Researcher: The target is PurS, a subunit of phosphoribosylformylglycinamidine synthase from Thermogymnomonas acidicola, and the binder is an antibody Fv.

Target: MRRYSVEISLREGVEDPEAITVAKNLRTLGFRVSSVATRKVYEFEFEEGEEEARKKVEDIARKILTNPVIHRYEIRELDP

Starting design: VH: DVQLQESGPSLVKPSQTLSLTCSVTGDSITDDLWSWIRKFPGNRLEYMGYVDYKGRTAYNPSLKSRISITRDTSKNQYYLDLNSVTTEDTATYYCANNVEGYWGQGTLVTVSA VL: DIVLTQSPATLSVTPGNSVSLSCRASQSVSFIFHWYQQKSHESPRLLIKYASTLASGIPSRFRGRGRGTRFRLSINSVETEDFGMYFCQQLYDIPFTFGGGTKLEIK

Computed backbone of the complex, before any changes:
């Protein structure tokens, strides 16, 4: 089993509605925050060997999970 | 400041390969998304494809059998190869970073016998 | 391919008046949508990115709005330097198609 994480963030200049909402709510409650940002992390397990699994997770991240115009992503192999 | 500059032949014969170079200064092509776009006579713009920050490519399906976009990160250049051209490929070719809005000045390529 | 339909094809305006240009997508492109200006013998110039964000160095008389399938570019108090071609582009899905353009000309 090969395990990977795909961490997805928004590119600079793209608004993050969830972060904006969280920041507004925190300020209403009296917290002093200068900024909020979010990330999404997907974790995948594959039965294939390292080479094939790495190609699959890259294809999933690029073709299914993200749009390069608005996202960036980082892929890490996770310990078993 | 970021600048993009197209270079290559202005005249290509039918059935040959059109090869263009985009030289980028002021930013690294290992960051962001770098595109080729062409403008036909009559002001019609066609998106051709990109190479992204991970070196992956995506192409307009109408061109995918003929197009190749590559890069040389040591020269900070990326390239367009369009095979088997016809007179219908006559256009002004631009290299561009569409996300940040940087465009080269464009180069007219005429395909003629 | 996602088809972008720009209207009107030509828009005649007296400087000082305001105008609005439309672009309609054949399917939703969310907010992943840009507006460009192109004057004769020049490269396209990014005006609006992500439907509503003013690009760097663009005058505040330009404003974009819309989401999904319907987008508009507004120019308040048109100046003589604003005449030229305007293109919309979707960047939601490859190929990142352009509209056919709107020509803004002096009346």
């Amino acid at each position: 089993m090969r395990r990977y994480s795909v961490e997805i963030s928004l590119r600079e200049g793209v608004e993050d509605p969830e972060a904006i909402t969280v920041a507004k709510n925190l300020r209403t409650l009296g917290f002093r925050v200068s900024s909020v940002a979010t990330r999404k992390v997907y974790e995948f397990e594959f039965e294939e060997g390292e080479e094939e699994a790495r190609k699959k997770v890259e294809d999933i991240a690029r073709k299914i999970l993200t749009n390069p115009v608005i996202h960036r992503y980082e892929i890490r192999e996770l310990d078993p | 400041d970021v600048q993009l500059q197209e270079s290559g032949p202005s005249l290509v014969k039918p059935s040959q390969t059109l090869s263009l170079t985009c030289s980028v200064t002021g930013d690294s092509i290992t960051d962001d998304l770098w595109s080729w776009i062409r403008k036909f006579p009559g002001n019609r713009l066609e998106y051709m494809g990109y190479v992204d920050y991970k070196g992956r490519t995506a192409y307009n399906p109408s061109l995918k059998s003929r197009i190749s976009i590559t890069r040389d990160t040591s020269k900070n250049q990326y390239y367009l190869d369009l095979n088997s051209v016809t007179t219908e490929d006559t256009a002004t070719y631009y290299c561009a970073n569409n996300v940040e809005g940087y465009w080269g000045q464009g180069t007219l390529v005429t395909v003629s016998a | 391919d996602i088809v972008l339909t720009q209207s009107p094809a030509t828009l005649s305006v007296t400087p000082g008046n305001s105008v609005s240009l439309s672009c309609r997508a054949s399917q939703s492109v969310s907010f992943i949508f840009h507006w460009y200006q192109q004057k004769s013998h020049e490269s396209p110039r990014l005006l609006i990115k992500y439907a509503s964000t003013l690009a760097s160095g663009i005058p505040s008389r330009f404003r974009g709005r819309g989401r999904g399938t319907r987008f508009r570019l507004s120019i308040n108090s048109v100046e003589t330097e604003d005449f030229g071609m305007y293109f919309c582009q979707q960047l939601y899905d490859i190929p990142f198609t352009f509209g056919g353009g709107t020509k803004l000309e002096i009346k």

Where is the site?

Modeller: It spans loops at Arg11 to Glu15 and Asn67 to Ile70, helical Glu58 and Arg62, and a strand at Arg72 to Glu74. All structures and binding outcomes here are computed, not measured. Numbering runs sequentially along each chain; binder residues carry VH or VL, and the others are the target's.

Researcher: The first step is VH Asp32→Phe/VL Ile32→Thr/VL Tyr50→Ser/VL Leu91→Asp. VH Asp32 pairs with Arg11, while the VL residues all contact Val69. Is binding increased, decreased or unchanged?

Modeller: Predicted binding is sharply decreased, with no reliable pose. Removing a salt bridge while making a greasy surface polar probably costs too much.

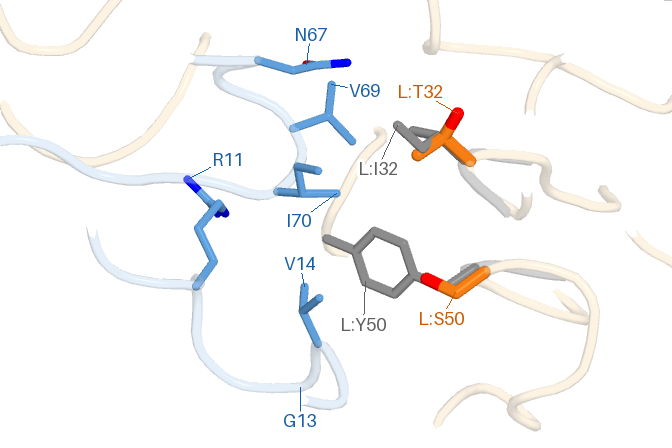
VL Tyr50→Ser/VL Ile32→Thr overlaid on the baseline pose near Val14, Val69 and Ile70, with old side chains gray, new ones orange and target residues blue. Each close-up shows one of several predicted models, with close polar atoms joined by dashes; the description keeps to bonds found in a majority of the models.

Researcher: What happens to affinity with VH Asp31→Ile/VL Ile32→Tyr/VL Tyr50→Arg/VL Leu91→Ile? VH Asp31 pairs with Arg72, and the VL positions again surround Val69.

Modeller: Predicted affinity falls steeply, and the placement is uncertain. The missing acid or the new charge beside nonpolar residues could be responsible.

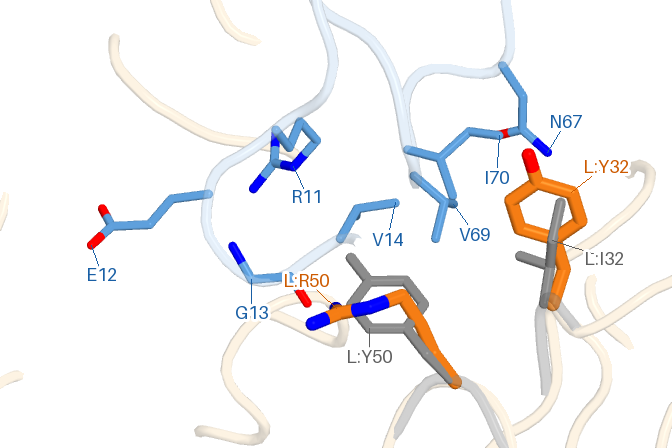
VL Tyr50→Arg/VL Ile32→Tyr overlaid on the baseline pose near Val14, Val69 and Ile70.

Researcher: VL Ile32 rests against Val69 and Ile70. Is VL Ile32→Phe alone an improvement?

Modeller: No, it is a predicted step backward. The ring keeps both partners and reaches Asn67, but VL Tyr92 loses its hydrogen bond there. Despite gains elsewhere, the extra bulk may disturb the fit.

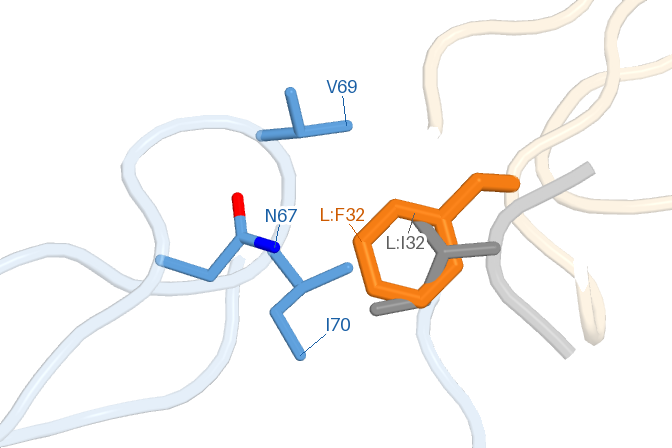
VL Ile32→Phe with Asn67, Val69 and Ile70.

Researcher: How does VH Asp31→Ala/VH Tyr53→Trp/VL Tyr50→Ser/VL Tyr92→Lys compare with the baseline? VH Asp31 pairs with Arg72; the tyrosines hydrogen-bond to the backbones of Tyr73, Val69 and Asn67, respectively.

Modeller: It is expected to bind worse, and no dependable pose emerges. Losing the acid and the VL Tyr50 ring may both contribute.

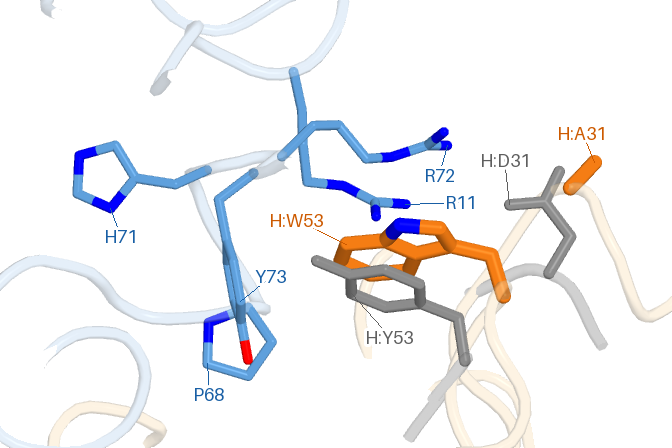
VH Tyr53→Trp/VH Asp31→Ala near Arg11, Arg72 and Tyr73.

Researcher: Next is VH Tyr53→Glu/VH Lys54→Arg/VH Arg56→Phe/VL Tyr92→His. The first two contact Tyr73, VH Arg56 pairs with Glu58 but lies near Arg62, and VL Tyr92 bonds to Asn67. Is this the better binder?

Modeller: Yes, it is predicted better and becomes the baseline. VH Glu53 forms a salt bridge with Arg11, VH Arg54 hydrogen-bonds to the Tyr73 backbone, and VL His92 keeps the Asn67 bond. VH Phe56 lies against Glu58 and Arg62, giving up a salt bridge but removing a repulsion. Better charge matching plausibly helps, though no single substitution can take the credit.

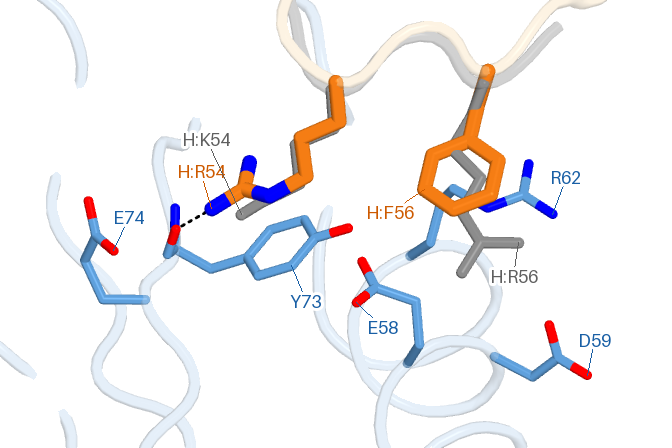
VH Arg56→Phe/VH Lys54→Arg near Glu58, Arg62 and Tyr73.

Researcher: Does VH Tyr50→Val/VL Phe31→Met/VL Tyr50→Ser/VL Leu91→Asn improve binding? VH Tyr50 grazes Pro68, and the VL residues together cover Val14, Val69 and Ile70.

Modeller: No, it is a large predicted regression, without a trustworthy pose. The hydrophobic patch probably loses too much cover.

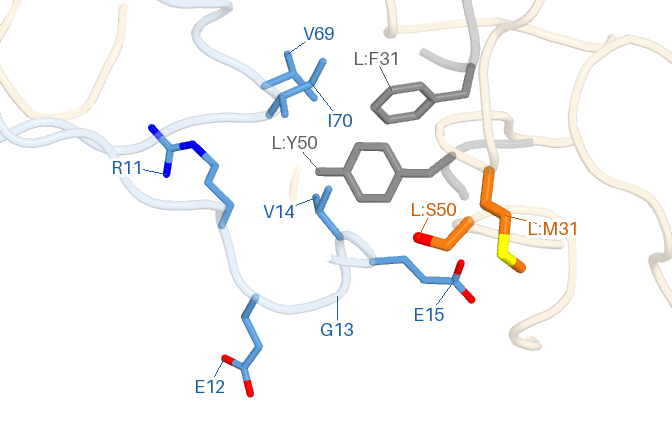
VL Tyr50→Ser/VL Phe31→Met near Val14, Val69 and Ile70.

Researcher: How would you classify VH Asp32→Tyr/VH Phe56→Val/VL Leu91→His/VL Phe96→Trp? VH Asp32 pairs with Arg11, VH Phe56 meets Glu58 and Arg62, and both VL residues touch Val69.

Modeller: Computed binding is greatly decreased, and the pose is unresolved. The lost acid and altered packing around Val69 are both plausible causes.

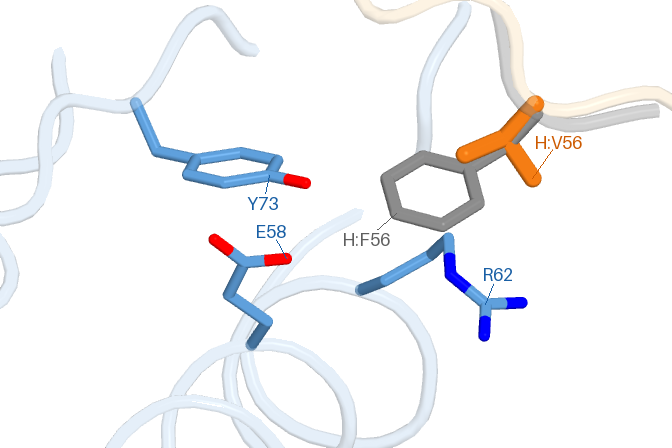
VH Phe56→Val with Glu58, Arg62 and Tyr73.

Researcher: What does VH Ala58→Glu/VH Val99→Ile/VH Glu100→Lys/VL Ala55→Gly do to affinity? VH Val99 touches Val69, VH Glu100 sits near Glu12, and neither alanine makes steady contact.

Modeller: Predicted affinity rises, making this the baseline. VH Glu58 pairs with Arg62, VH Ile99 reaches Arg11 as well as Val69, and VH Arg54 gains a salt bridge to the target's Glu58. VH Lys100 and VL Gly55 have no steady partners, but the repulsion with Glu12 is gone. Together these changes seem to outweigh VL His92 losing its Asn67 bond.

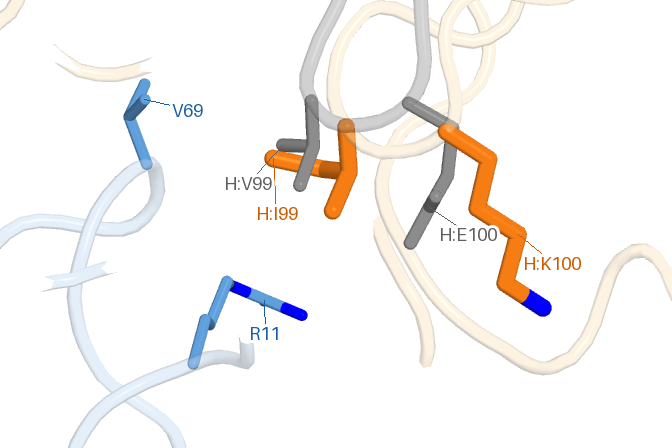
VH Val99→Ile/VH Glu100→Lys with Arg11 and Val69.

Researcher: Is VH Asp31→Asn/VH Leu33→Arg/VL Tyr50→Phe/VL Leu91→Lys an advance? VH Asp31 pairs with Arg72, VH Leu33 touches Pro68, and both VL residues contact Val69.

Modeller: No, it is predicted far worse and has no convincing pose. Placing positive charges against nonpolar residues is a likely cause, so this says little about the tyrosine's hydroxyl.

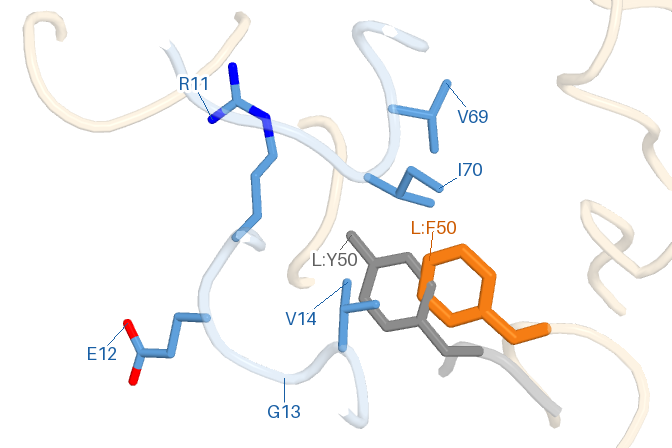
VL Tyr50→Phe near Gly13, Val14, Val69 and Ile70.

Researcher: VL Tyr50 covers Gly13, Val14, Val69 and Ile70 and hydrogen-bonds to the Val69 backbone. How does VL Tyr50→Trp compare?

Modeller: It binds worse in the prediction. Tryptophan keeps most of the packing but loses Gly13 and the hydrogen bond. VL Thr53 also loses its bond to Gly13, although VL His92 regains Asn67. Tyrosine's shape and hydroxyl appear to suit this spot together.

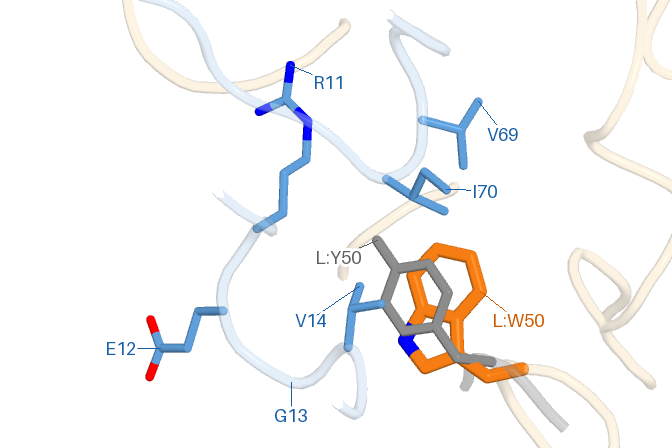
VL Tyr50→Trp near Gly13, Val14, Val69 and Ile70.

Researcher: VH Asn98 has no steady target contact. Is VH Asn98→Asp the better binder?

Modeller: Yes, it is predicted better and is carried forward. The aspartate has no steady partner either, so contacts do not explain the gain.

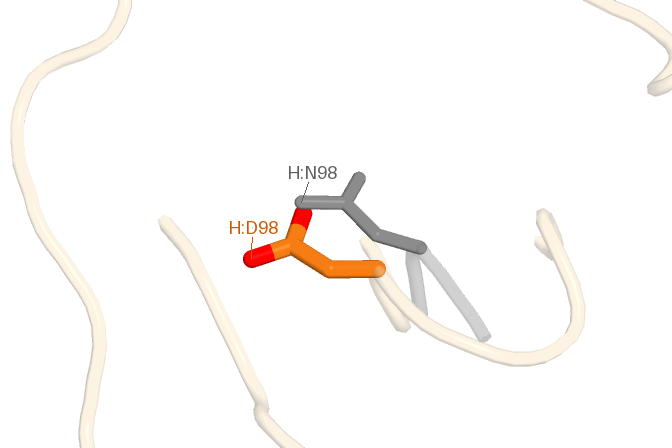
VH Asn98→Asp, with no target residue close enough to draw.

Researcher: Is VH Tyr50→Arg/VH Phe56→Tyr/VL Phe31→Tyr/VL Thr53→Ser an improvement? In order, these touch Pro68 lightly, Glu58 and Arg62, Val14 and Ile70, and Gly13.

Modeller: No, it is a predicted regression. The replacements keep those partners, but VH Glu58 loses its salt bridge to Arg62, which may account for the decline.

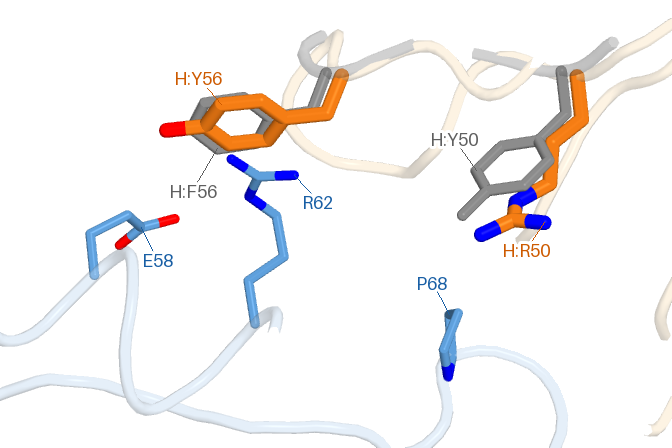
VH Phe56→Tyr/VH Tyr50→Arg with Glu58, Arg62 and Pro68.

Researcher: Does binding increase, decrease or hold with VH Asp32→Glu/VH Tyr50→Ile/VL Phe31→Tyr/VL Thr53→Asn? VH Asp32 now pairs with Arg11 and Arg72; the others touch Pro68, Val14 and Ile70, and Gly13.

Modeller: It decreases greatly in the model. VH Glu32 and VH Ile50 make no steady contact, and VL Tyr31 only brushes Val14. VH Asp31 loses Arg72, though VH Glu53 picks it up. Keeping the charge may not suffice when side-chain length changes, but the other substitutions cloud that inference.

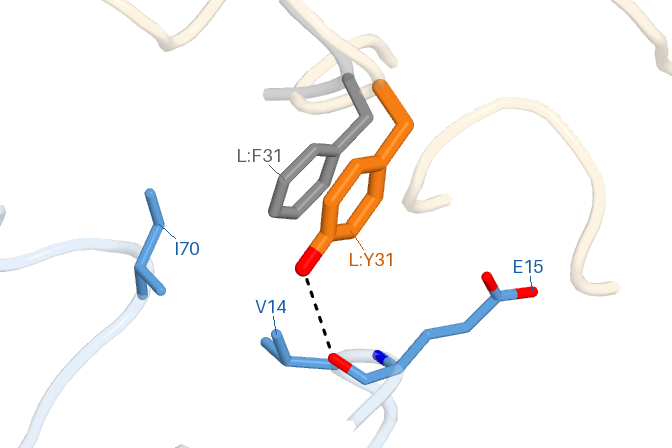
VL Phe31→Tyr with Val14, Glu15 and Ile70.

Researcher: What happens to affinity with VH Arg54→Lys/VH Thr57→Phe/VL Ser52→Thr/VL Leu91→Trp? VH Arg54 engages Glu58 and Tyr73, VH Thr57 has no steady partner, VL Ser52 skims Glu15, and VL Leu91 touches Val69.

Modeller: Predicted affinity falls. VH Lys54 keeps Tyr73 but not the salt bridge. VL Trp91 contacts Val69 and Asn67, while VL Ile32 and VL Phe96 lose Val69, suggesting that the large ring crowds them out.

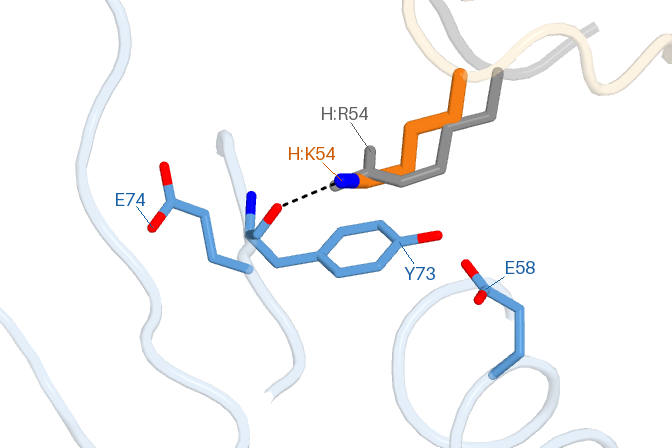
VH Arg54→Lys with Glu58, Tyr73 and Glu74.

Researcher: Does VH Phe56→Tyr/VL Ile32→Thr/VL Lys49→Tyr/VL Tyr50→Val beat the baseline? VH Phe56 meets Glu58 and Arg62, VL Lys49 grazes Glu12 and Gly13, and the other two both cover Val69 and Ile70.

Modeller: No, it is a predicted setback. VH Tyr56 adds a hydrogen bond to Glu58 and VL Tyr49 rests on Gly13, but VL Thr32 keeps only Val69 and VL Val50 only Val14. Thinner hydrophobic packing, with VH Asp32 losing Arg72, probably outweighs the gains.

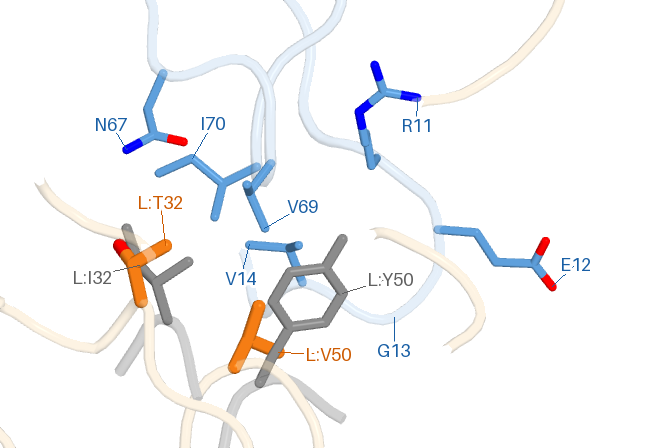
VL Tyr50→Val/VL Ile32→Thr near Val14, Val69 and Ile70.

Researcher: Which design comes out best?

Modeller: The one combining the fifth, eighth and eleventh steps. It is predicted to bind far better than the start, with moderate confidence in its interface.

Final design: VH: DVQLQESGPSLVKPSQTLSLTCSVTGDSITDDLWSWIRKFPGNRLEYMGYVDERGFTEYNPSLKSRISITRDTSKNQYYLDLNSVTTEDTATYYCANDIKGYWGQGTLVTVSA VL: DIVLTQSPATLSVTPGNSVSLSCRASQSVSFIFHWYQQKSHESPRLLIKYASTLGSGIPSRFRGRGRGTRFRLSINSVETEDFGMYFCQQLHDIPFTFGGGTKLEIK

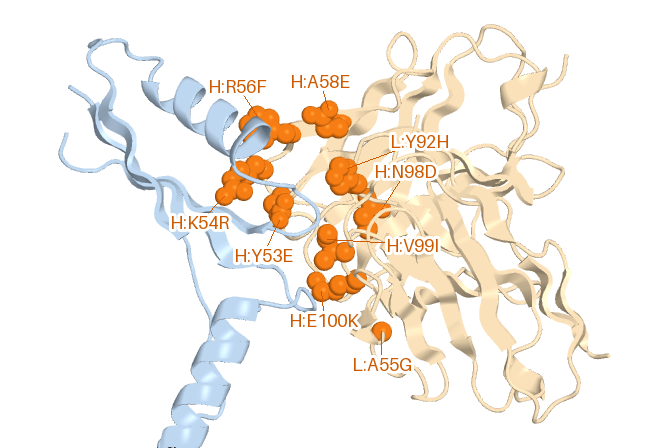
The final complex, with the target pale blue, the binder pale orange and side chains that differ from the start as orange spheres.

Researcher: What does this target want from a binder?

Modeller: The predictions favor close nonpolar cover over Val14, Pro68, Val69 and Ile70, supplied by VL Phe31, VL Ile32, VL Leu91, VL Phe96, VH Leu33 and VH Ile99. VL Tyr50 adds both a ring and a backbone hydrogen bond, with VL Thr53 bonding to Gly13 beside it.

They also favor matched charges: aspartates at VH 31 and 32 and glutamate at VH 53 facing Arg11 and Arg72, VH Glu58 facing Arg62, and VH Arg54 facing the target's Glu58. Uncharged VH Phe56 suits the spot between Glu58 and Arg62, and VH Asp98 helps for reasons that remain unclear.

The clearest things to avoid are phenylalanine at VL 32 and tryptophan at VL 50, each predicted worse on its own. Evidence from combined substitutions also argues against removing the acids or putting small or charged residues against the hydrophobic patch.